# An antibody Fv against a helix-turn-helix protein

Our target was a helix-turn-helix conjugative transposon-like domain-containing protein from Paenibacillaceae, or possibly one domain of it. The site lay mostly on helices, where hydrophobic and aromatic side chains mixed with charged ones.

Target sequence: MENKDDAEMITDRQLLELMQAVRQKDPEAMLQLIQLYKEDIVNISKFIHMPKEDAVSEIILEFLEYIQRSD

Starting antibody Fv: VH: EVQLVESGGVLVKPGGSLKLSCAASGFSLRSYNMSWVRQTPEKRLEWVATIIQLIDRMYYTDDVKGRFTVSRDNARNNLFLQMSHLRSEDTGIYYCSRVRPDIGTDFWGRGTTLTVSS VL: DIQMTQSPTSLSVSVGETVTITCRISENIDNDLAWYQQKEGKSPQLLVYAASNLADGVPSRFSGSGSGTQYSLKINSLQSEDFGNYYCQHHYNLPLTFGGGTKVEIK

Modelled complex:
């Protein structure tokens, strides 16, 4: 089983800072966060019954919206 | 070492309510999708519910929609299944499980037994 | 919903025999199929994932095969610890569904 921390080598503090920047709608931070979770996003798309590109886009939107709403 | 320990299963009368708990250790609950799966007295396995942690979405099998709710406390590493309007066909062993979309269920809990009977 | 038909429902076999369990699926699931083993009184455990990959610690006498709508689990030279129930499951989409199970018991 892969460990996300092993694959990405990002610290908890760096992730927290990235999430704060995403909450402030920084587009570079949004892209970086999507890239960090890219494999998770693709894997989750398998649970949604629609064409893959549409499912991935929907999950990205929901993921960013969730981060921006939560603390 | 990964462990999943369910609790709360008891004898309940039809129409009753019950909350099951699942204590996770050895991994962070917030990093994984989690499911509830039940095993009937006839030994069939039935998917009940899944939480997709990344987008905070809960999905349920049709049979339990409106009656069962999944929730979690990521800080305490606990998953819950709140059940209401219980029926005799809800009788079974309830497992919480850790799910990877490309693998399936990579860990199963030890189970907790719910009996719904008059 | 994707429907799964697992056969046989039960097998009565001796140690050393070869066992094959089949799972037929109502539509193509693109190898998103897992096999689980459940020994008497225990929880299920992952045996095979992605149709043909052995989970960590699973003996090489187990193998998974198949594609599309038909998959098989094979146990070569069955050992005494292999008796129990076996289940296939797809995880191609929601709802997740399981096969009906196969009880493998001593003859």
């Amino acid at each position: 089983m892969e460990n996300k921390d092993d694959a990405e080598m990002i610290t908890d503090r760096q992730l927290l800072e990235l999430m704060q920047a995403v909450r402030q709608k920084d587009p570079e931070a949004m892209l970086q966060l999507i890239q960090l979770y890219k494999e998770d996003i693709v894997n989750i798309s398998k649970f949604i019954h629609m064409p893959k590109e549409d499912a991935v886009s929907e999950i990205i939107l929901e993921f960013l919206e969730y981060i921006q709403r939560s603390d | 070492e990964v462990q999943l320990v369910e609790s709360g299963g008891v004898l309940v009368k039809p129409g009753g309510s019950l909350k099951l708990s699942c204590a996770a250790s050895g991994f962070s609950l917030r990093s994984y999708n989690m499911s509830w799966v039940r095993q009937t007295p006839e030994k069939r396995l039935e998917w009940v519910a899944t939480i997709i942690q990344l987008i905070d979405r809960m999905y349920y099998t049709d049979d339990v929609k409106g009656r069962f709710t999944v929730s979690r406390d990521n800080a305490r590493n606990n998953l819950f299944l709140q059940m209401s309007h219980l029926r005799s066909e809800d009788t079974g062993i309830y497992y919480c499980s850790r799910v990877r979309p490309d693998i399936g269920t990579d860990f199963w809990g030890r189970g907790t037994t719910l009996t719904v009977s008059s | 919903d994707i429907q799964m038909t697992q056969s046989p429902t039960s097998l009565s076999v001796s140690v050393g025999e070869t066992v094959t369990i089949t799972c037929r699926i109502s539509e193509n699931i693109d190898n998103d199929l897992a096999w689980y083993q459940q020994k008497e009184g225990k929880s299920p455990q992952l045996l095979v994932y992605a149709a043909s990959n052995l989970a960590d610690g699973v003996p090489s006498r187990f193998s998974g095969s198949g594609s599309g709508t038909q998959y098989s689990l094979k146990i070569n030279s069955l050992q005494s610890e292999d008796f129990g129930n076996y289940y296939c499951q797809h995880h191609y989409n929601l709802p997740l569904t399981f096969g009906g199970g196969t009880k493998v018991e001593i003859k």

Every structure and binding effect I'll describe was computed, and nothing was measured. HC and LC mark the binder's heavy and light chains, and numbering runs sequentially along each chain. Each design was made from the best one so far, the incumbent, and compared with it.

At the start, CDR-H2 lay against target Y37, I44, F47, I59, E62, F63 and Y66. CDR-H3 and CDR-L3 also met target F47, while HC D102 and LC D32 formed salt bridges with target K46.

## CDR-H2 and its surroundings

We begin with HC I52L/Q53P. HC I52 rested on target I44 and F47, and HC Q53 grazed target Y66. As for this pair, the binder ended up predicted to bind about as well as before, so the incumbent stayed. In a shifted pose, leucine kept target F47 and proline took over target I44; HC R57 reached target I48, while LC N93 lost its hydrogen bond to target H49. Gains and losses may have cancelled.

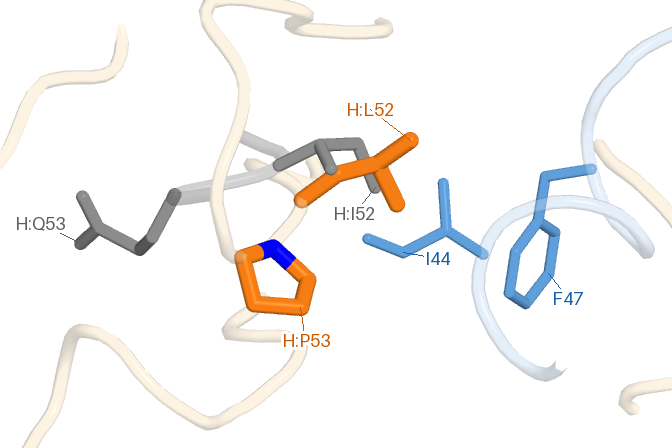
HC I52L/Q53P beside target I44 and F47, with old side chains gray, new ones orange and target residues blue. Only one of the repeated predictions is pictured each time, with dashes for its possible hydrogen bonds; the text goes by what most predictions agree on, which may be fewer bonds.

Next came HC L54A/I55M. HC L54 sat against target Y37, I44 and F63, and HC I55 against target I59, E62 and F63. Now, when it came to these mutations, predicted binding got worse. No reliable pose emerged, so the new contacts were unknown. Alanine was perhaps too short to fill the leucine's space, though methionine may share the blame.

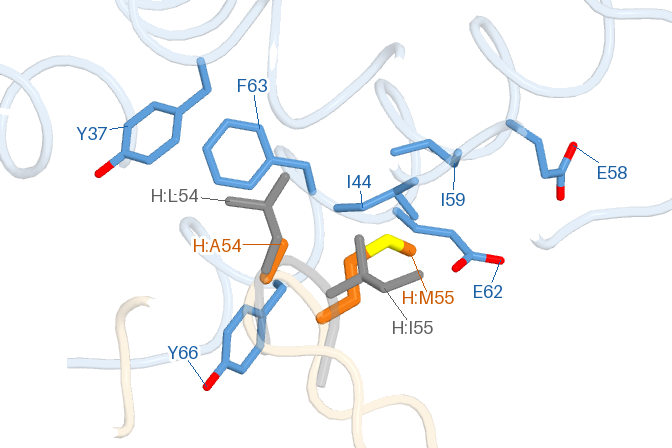
HC L54A/I55M laid onto the incumbent's pose, near target Y37, I44, I59, E62 and F63.

HC R57I/LC D32N changed two charged residues, which formed salt bridges with target E62 and K46, respectively. Set against the incumbent, this design was predicted to bind worse, and it could not be placed with confidence. Neither replacement carries a charge, so losing the ion pairs was a plausible cause.

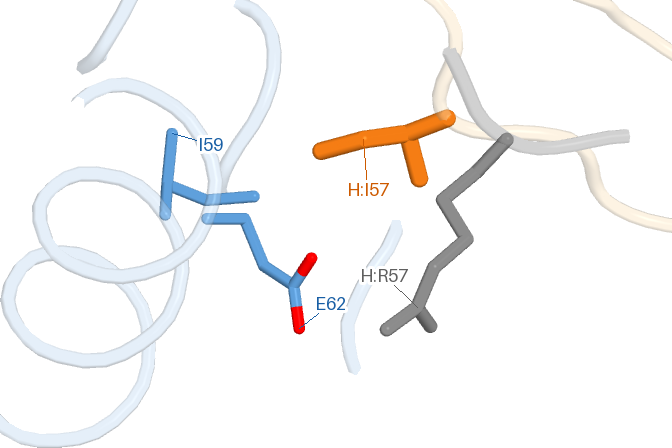
HC R57I beside target I59 and E62.

In HC D56N/R100N, the original aspartate leaned on target Y66, and the arginine just brushed target M1 and E2. Here the mutations lowered predicted binding, leaving the pose uncertain. Asparagine keeps roughly the shape of aspartate without its charge, so charge may have mattered, but that could apply at either position.

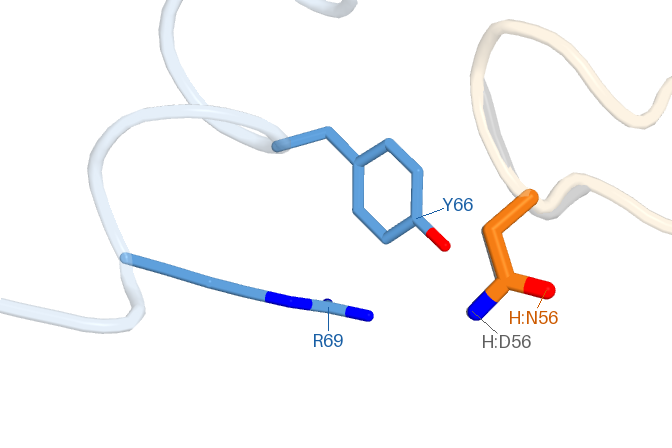
HC D56N beside target Y66 and R69.

HC L54S/D106R replaced the leucine lying among target Y37, I44 and F63, along with an aspartate that hardly reached target M1. This variant was dropped, with weaker computed binding and no dependable pose. A small, polar serine probably suited that hydrophobic patch poorly, although the charge reversal could also have disturbed CDR-H3.

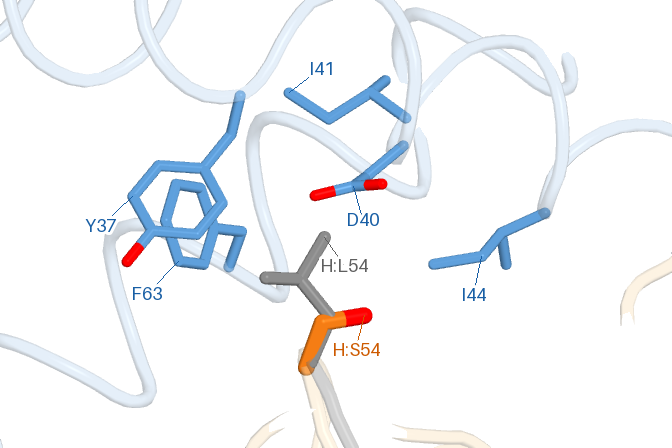
HC L54S laid onto the incumbent's pose, near target Y37, I44 and F63.

HC L54Q/R100I changed the same leucine, together with the arginine that skimmed target M1 and E2. As for this combination, the binder ended up with worse predicted binding, and its placement was unresolved. Glutamine has more reach than serine, but burying its amide without hydrogen-bond partners would probably be costly.

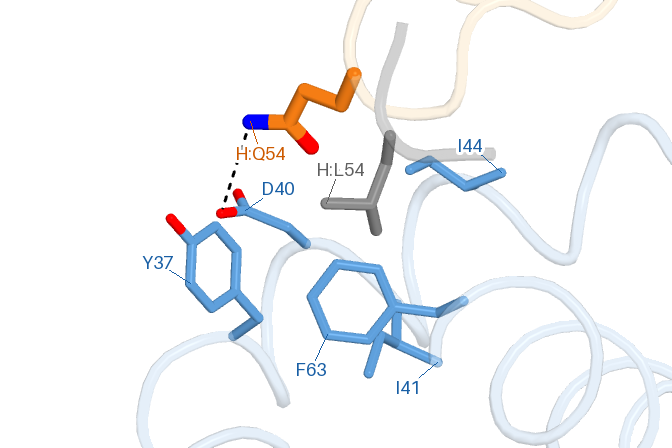
HC L54Q among target Y37, D40, I41, I44 and F63.

HC L54Q/LC L94F paired that glutamine with a mutation of the CDR-L3 leucine touching target F47. When it came to this pairing, modelled binding got worse, again without a trustworthy pose. The shared glutamine was the natural suspect, but notice that HC L54 was never changed alone.

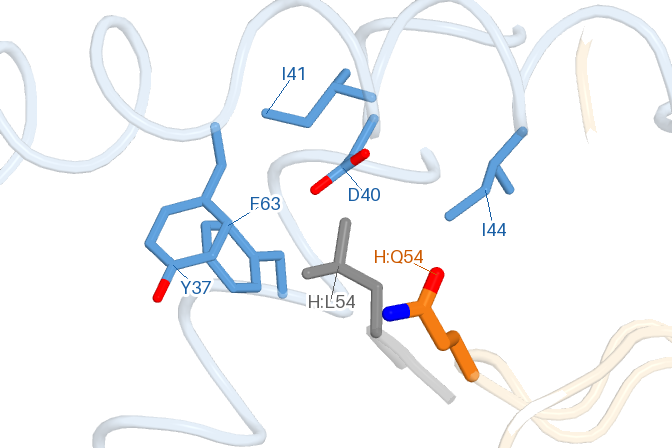
HC L54Q beside target Y37, I44 and F63.

Now consider HC N33L/I52K. The asparagine made only glancing contact with target I44 and F47, while the isoleucine pressed against both. Here the pair reduced predicted binding. There was no settled pose to inspect, but I would suspect the cost of putting lysine's charge beside two hydrophobic side chains.

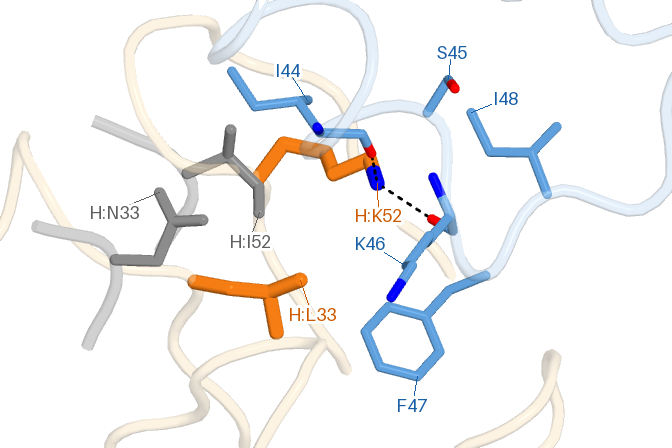
HC N33L/I52K beside target I44, F47 and I48.

## The charged rim and the CDR3 loops

HC R57K/P101S changed the arginine paired with target E62 and the proline resting on target N43 and F47. Compared with the incumbent, this design was predicted to bind far better, and both mutations were carried forward.

The pose shifted. Lysine kept the salt bridge to target E62 and also packed against it, while serine made a backbone hydrogen bond to target E2. Elsewhere, HC D56 gained a salt bridge to target R69, HC Y59 met target I48, and LC N93 met target F47, although LC D32 lost its bridge to target K46. The benefit may have come from this reseating of the whole interface, and we cannot assign it to either mutation alone.

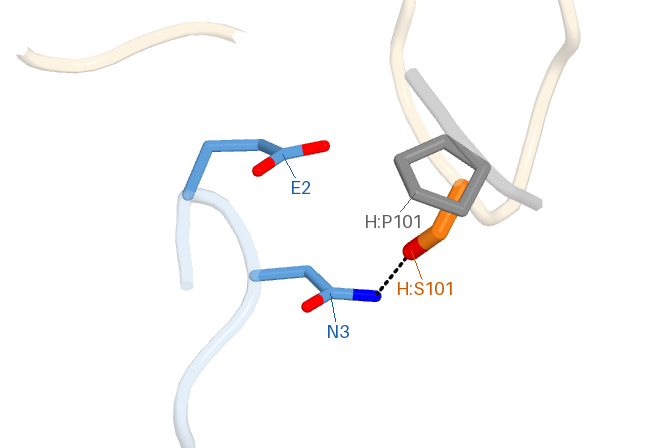
HC P101S near target E2 and N3, with the old binder laid onto the new pose.

On that new incumbent came HC S31G/D56Y. The serine scarcely touched target E2, while the aspartate lay against target Y66 and paired with target R69. This variant was discarded, with far worse predicted binding and no reliable pose. Tyrosine cannot supply the negative charge for that salt bridge, which seemed the likeliest explanation, though glycine might also have loosened CDR-H1.

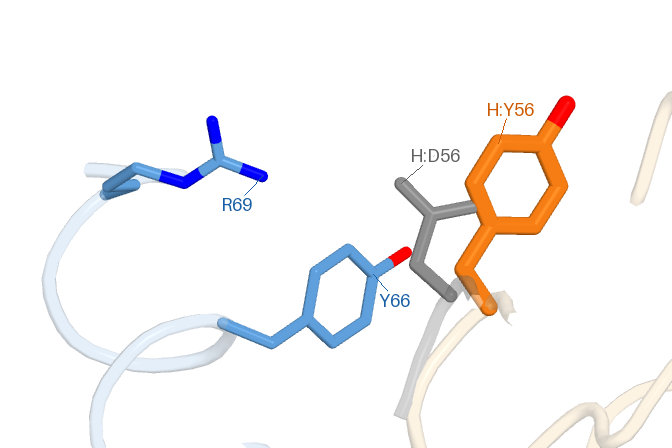
HC D56Y beside target Y66 and R69.

HC R100E/LC L96S altered an arginine that now rested on target E2 and a leucine that contacted target F47. As for these mutations, the binder ended up far weaker in the prediction, and its contacts could not be read with confidence. Glutamate might have repelled target E2, while serine would offer the phenylalanine ring little hydrophobic surface.

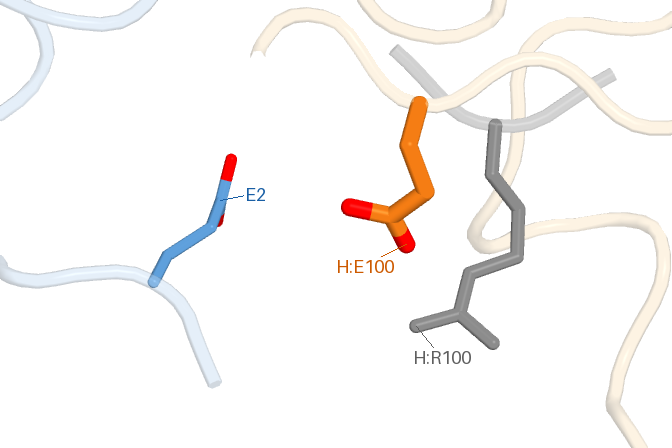
HC R100E beside target E2.

HC D56S/LC L96A returned to the aspartate at target Y66 and R69 and the leucine at target F47. Now, with this pair, computed binding got far worse, and the pose was in doubt. Both side chains became smaller, plausibly giving up a salt bridge and hydrophobic packing at once.

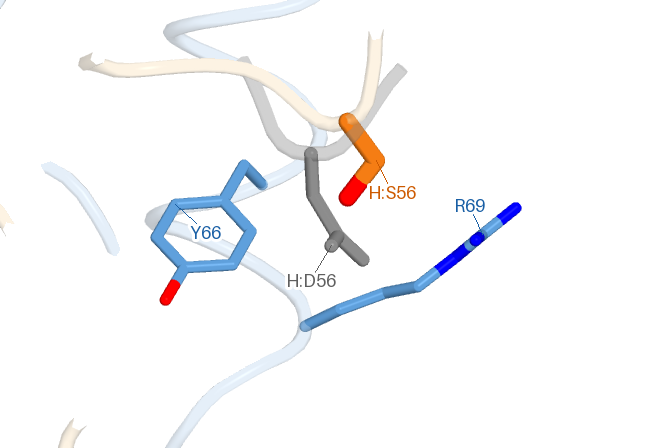
HC D56S beside target Y66 and R69.

## CDR-L3 around target F47

Take HC R100P/LC L94M. The arginine contacted target E2; the leucine lay against target F47 and I48 and shared a backbone-to-backbone hydrogen bond with that phenylalanine. Against the incumbent, predicted binding came out far worse.

Proline made no stable target contact, and methionine kept only the packing against target F47. The salt bridge from LC D32 to target K46 returned, but HC D56 lost target R69 and HC Y59 lost target I48. Proline restricts the backbone, so it may have reshaped CDR-H3 and undone part of the earlier reseating.

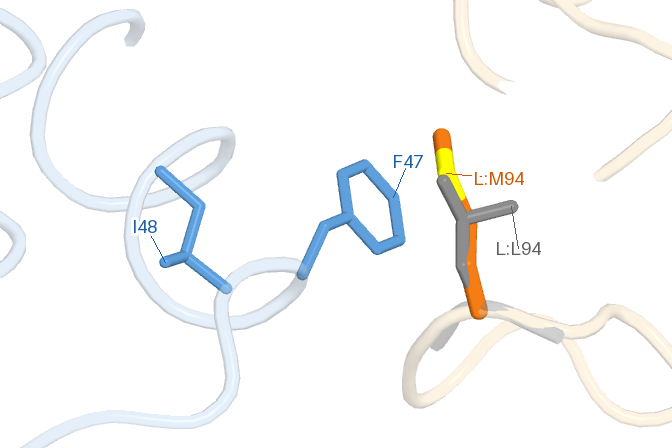
LC L94M beside target F47 and I48.

In HC Q53A/LC N93Y, the original glutamine only brushed target M1 and Y66, while the asparagine touched target F47 and hydrogen-bonded to target H49. Here the mutations raised predicted binding, and both joined the incumbent.

Tyrosine gave up that hydrogen bond but packed against both target F47 and H49. Alanine still grazed target Y66, and the framework residue HC R72 regained a hydrogen bond to it. A broad aromatic side chain may have suited the two target rings better, although trimming the glutamine could also have helped CDR-H2 settle.

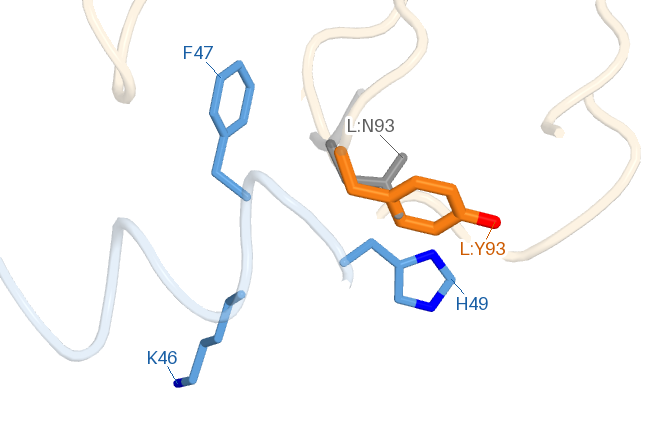
LC N93Y beside target K46, F47 and H49.

## Across CDR-H2 and CDR-L3

HC Y32F/D56V changed a tyrosine with no lasting target contact and the aspartate at target Y66 and R69. This variant was set aside, as it was predicted to bind far worse.

Valine kept the contact with target Y66 but could not form the salt bridge. The pose moved, bringing new contacts that included a bridge from HC K57 to target E58, but HC I52 lost target F47 and HC R72 lost its hydrogen bond. Every replacement of HC D56 had removed its charge and accompanied a predicted loss, suggesting that packing alone was insufficient there.

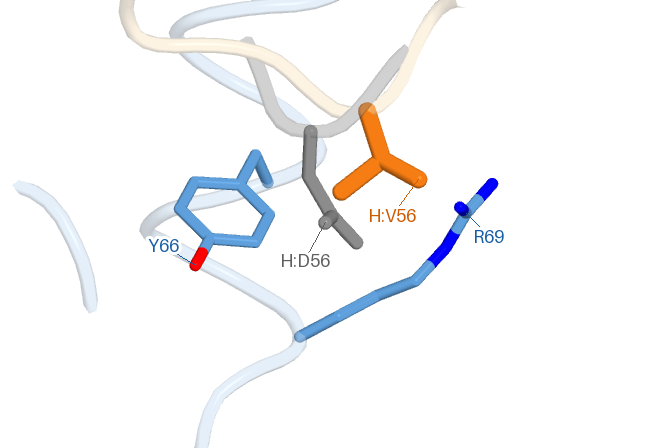
HC D56V beside target Y66 and R69.

HC L54V/LC Y93T replaced the leucine against target Y37, I44 and F63 and the tyrosine against target F47 and H49. As for this design, modelled binding ended up far worse, with no convincing pose. Valine is hydrophobic, but it is shorter than leucine and branches nearer the backbone, so it may have lacked the reach. Threonine probably could not cover what the tyrosine ring had covered, either.

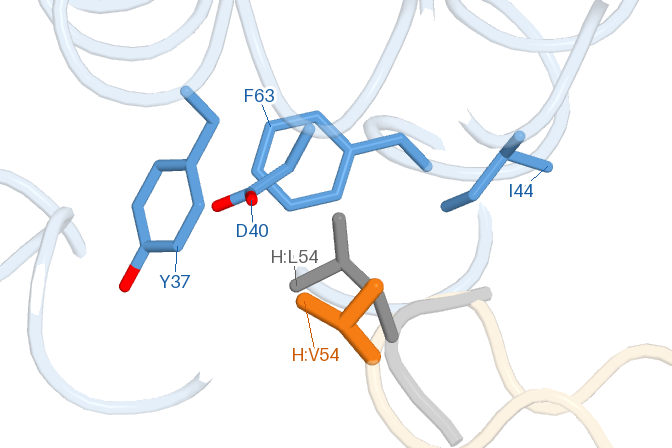
HC L54V laid onto the incumbent's pose, near target Y37, I44 and F63.

HC I55V/LC L94M involved the isoleucine on target I59, E62 and F63 and the leucine on target F47 and I48. When it came to these conservative mutations, predicted binding got far worse.

Valine no longer reached target I59, and methionine lost target I48 while keeping the backbone hydrogen bond. HC N33 and S101 met target F47 as HC I52 left it, and both HC D56 and R72 lost target Y66. Removing a single carbon may have unsettled CDR-H2, though the methionine could have contributed.

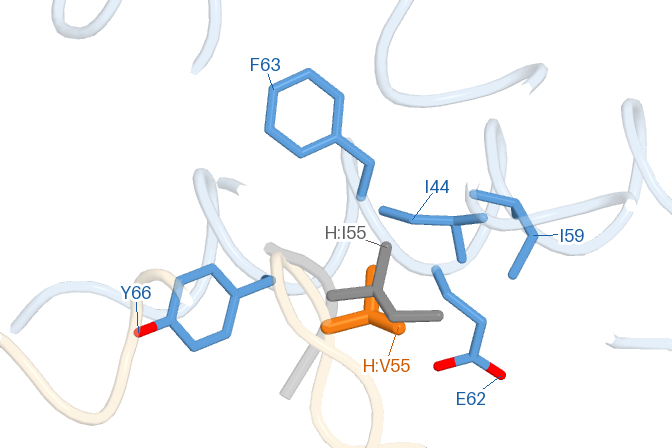
HC I55V beside target I59, E62, F63 and Y66.

LC L94M/L96M exchanged two leucines that touched target F47, the first also contacting target I48. Relative to the incumbent, predicted binding was about the same, so neither mutation was kept. The methionines preserved those contacts, including the backbone hydrogen bond, presumably because they are similarly sized and hydrophobic. This hinted that the earlier losses with LC L94M owed more to its partners, HC R100P and HC I55V.

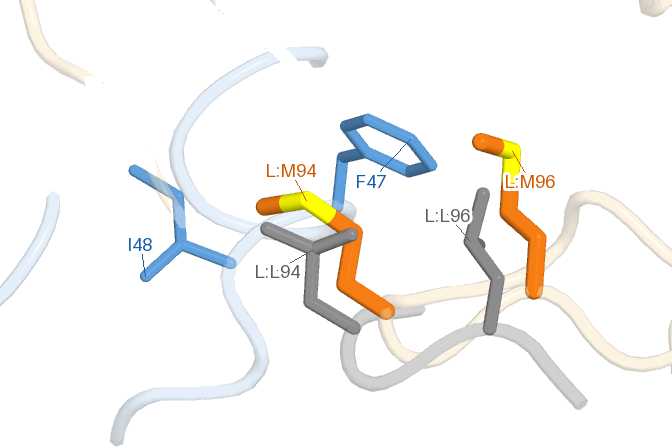
LC L94M/L96M beside target F47 and I48.

## The interface as a whole

The best design carried HC Q53A/R57K/P101S and LC N93Y. It was predicted to bind far better than the start, with moderate confidence in the modelled interface.

Final sequence: VH: EVQLVESGGVLVKPGGSLKLSCAASGFSLRSYNMSWVRQTPEKRLEWVATIIALIDKMYYTDDVKGRFTVSRDNARNNLFLQMSHLRSEDTGIYYCSRVRSDIGTDFWGRGTTLTVSS VL: DIQMTQSPTSLSVSVGETVTITCRISENIDNDLAWYQQKEGKSPQLLVYAASNLADGVPSRFSGSGSGTQYSLKINSLQSEDFGNYYCQHHYYLPLTFGGGTKVEIK

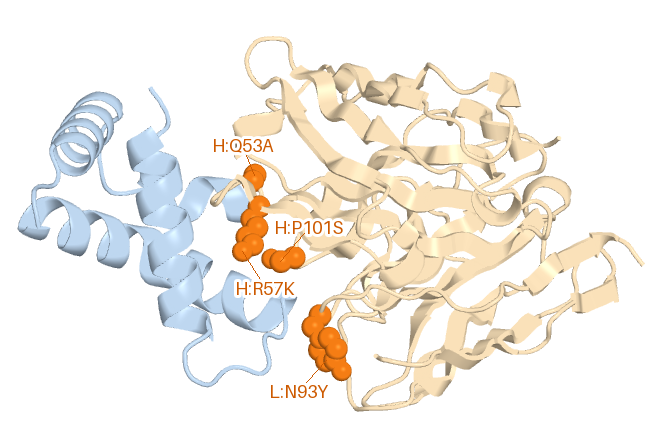
The whole final complex, with the target pale blue, the binder pale orange and side chains that differ from the start as orange spheres.

So what did this target want from a binder? Mutations always came in pairs, so the lessons for single positions remain inferences.

The predictions favored a hydrophobic center in CDR-H2: HC L54 against target Y37, I44 and F63, HC I55 reaching target I59, and isoleucine or perhaps leucine at HC position 52. Around it, they favored complementary charges, with HC D56 facing target R69 and HC K57 facing target E62. HC Y59 added packing against target I48, and HC R72 a hydrogen bond to target Y66.

In CDR-L3, they favored an aromatic LC Y93 against target F47 and H49, with leucine or methionine at LC positions 94 and 96 and the backbone hydrogen bond to target F47 intact.

The changes to avoid, by these predictions, were shortening the central hydrophobic side chains or making them polar, removing the charge at HC position 56 or 57, and replacing HC R100, even though that arginine made only modest contact with the target.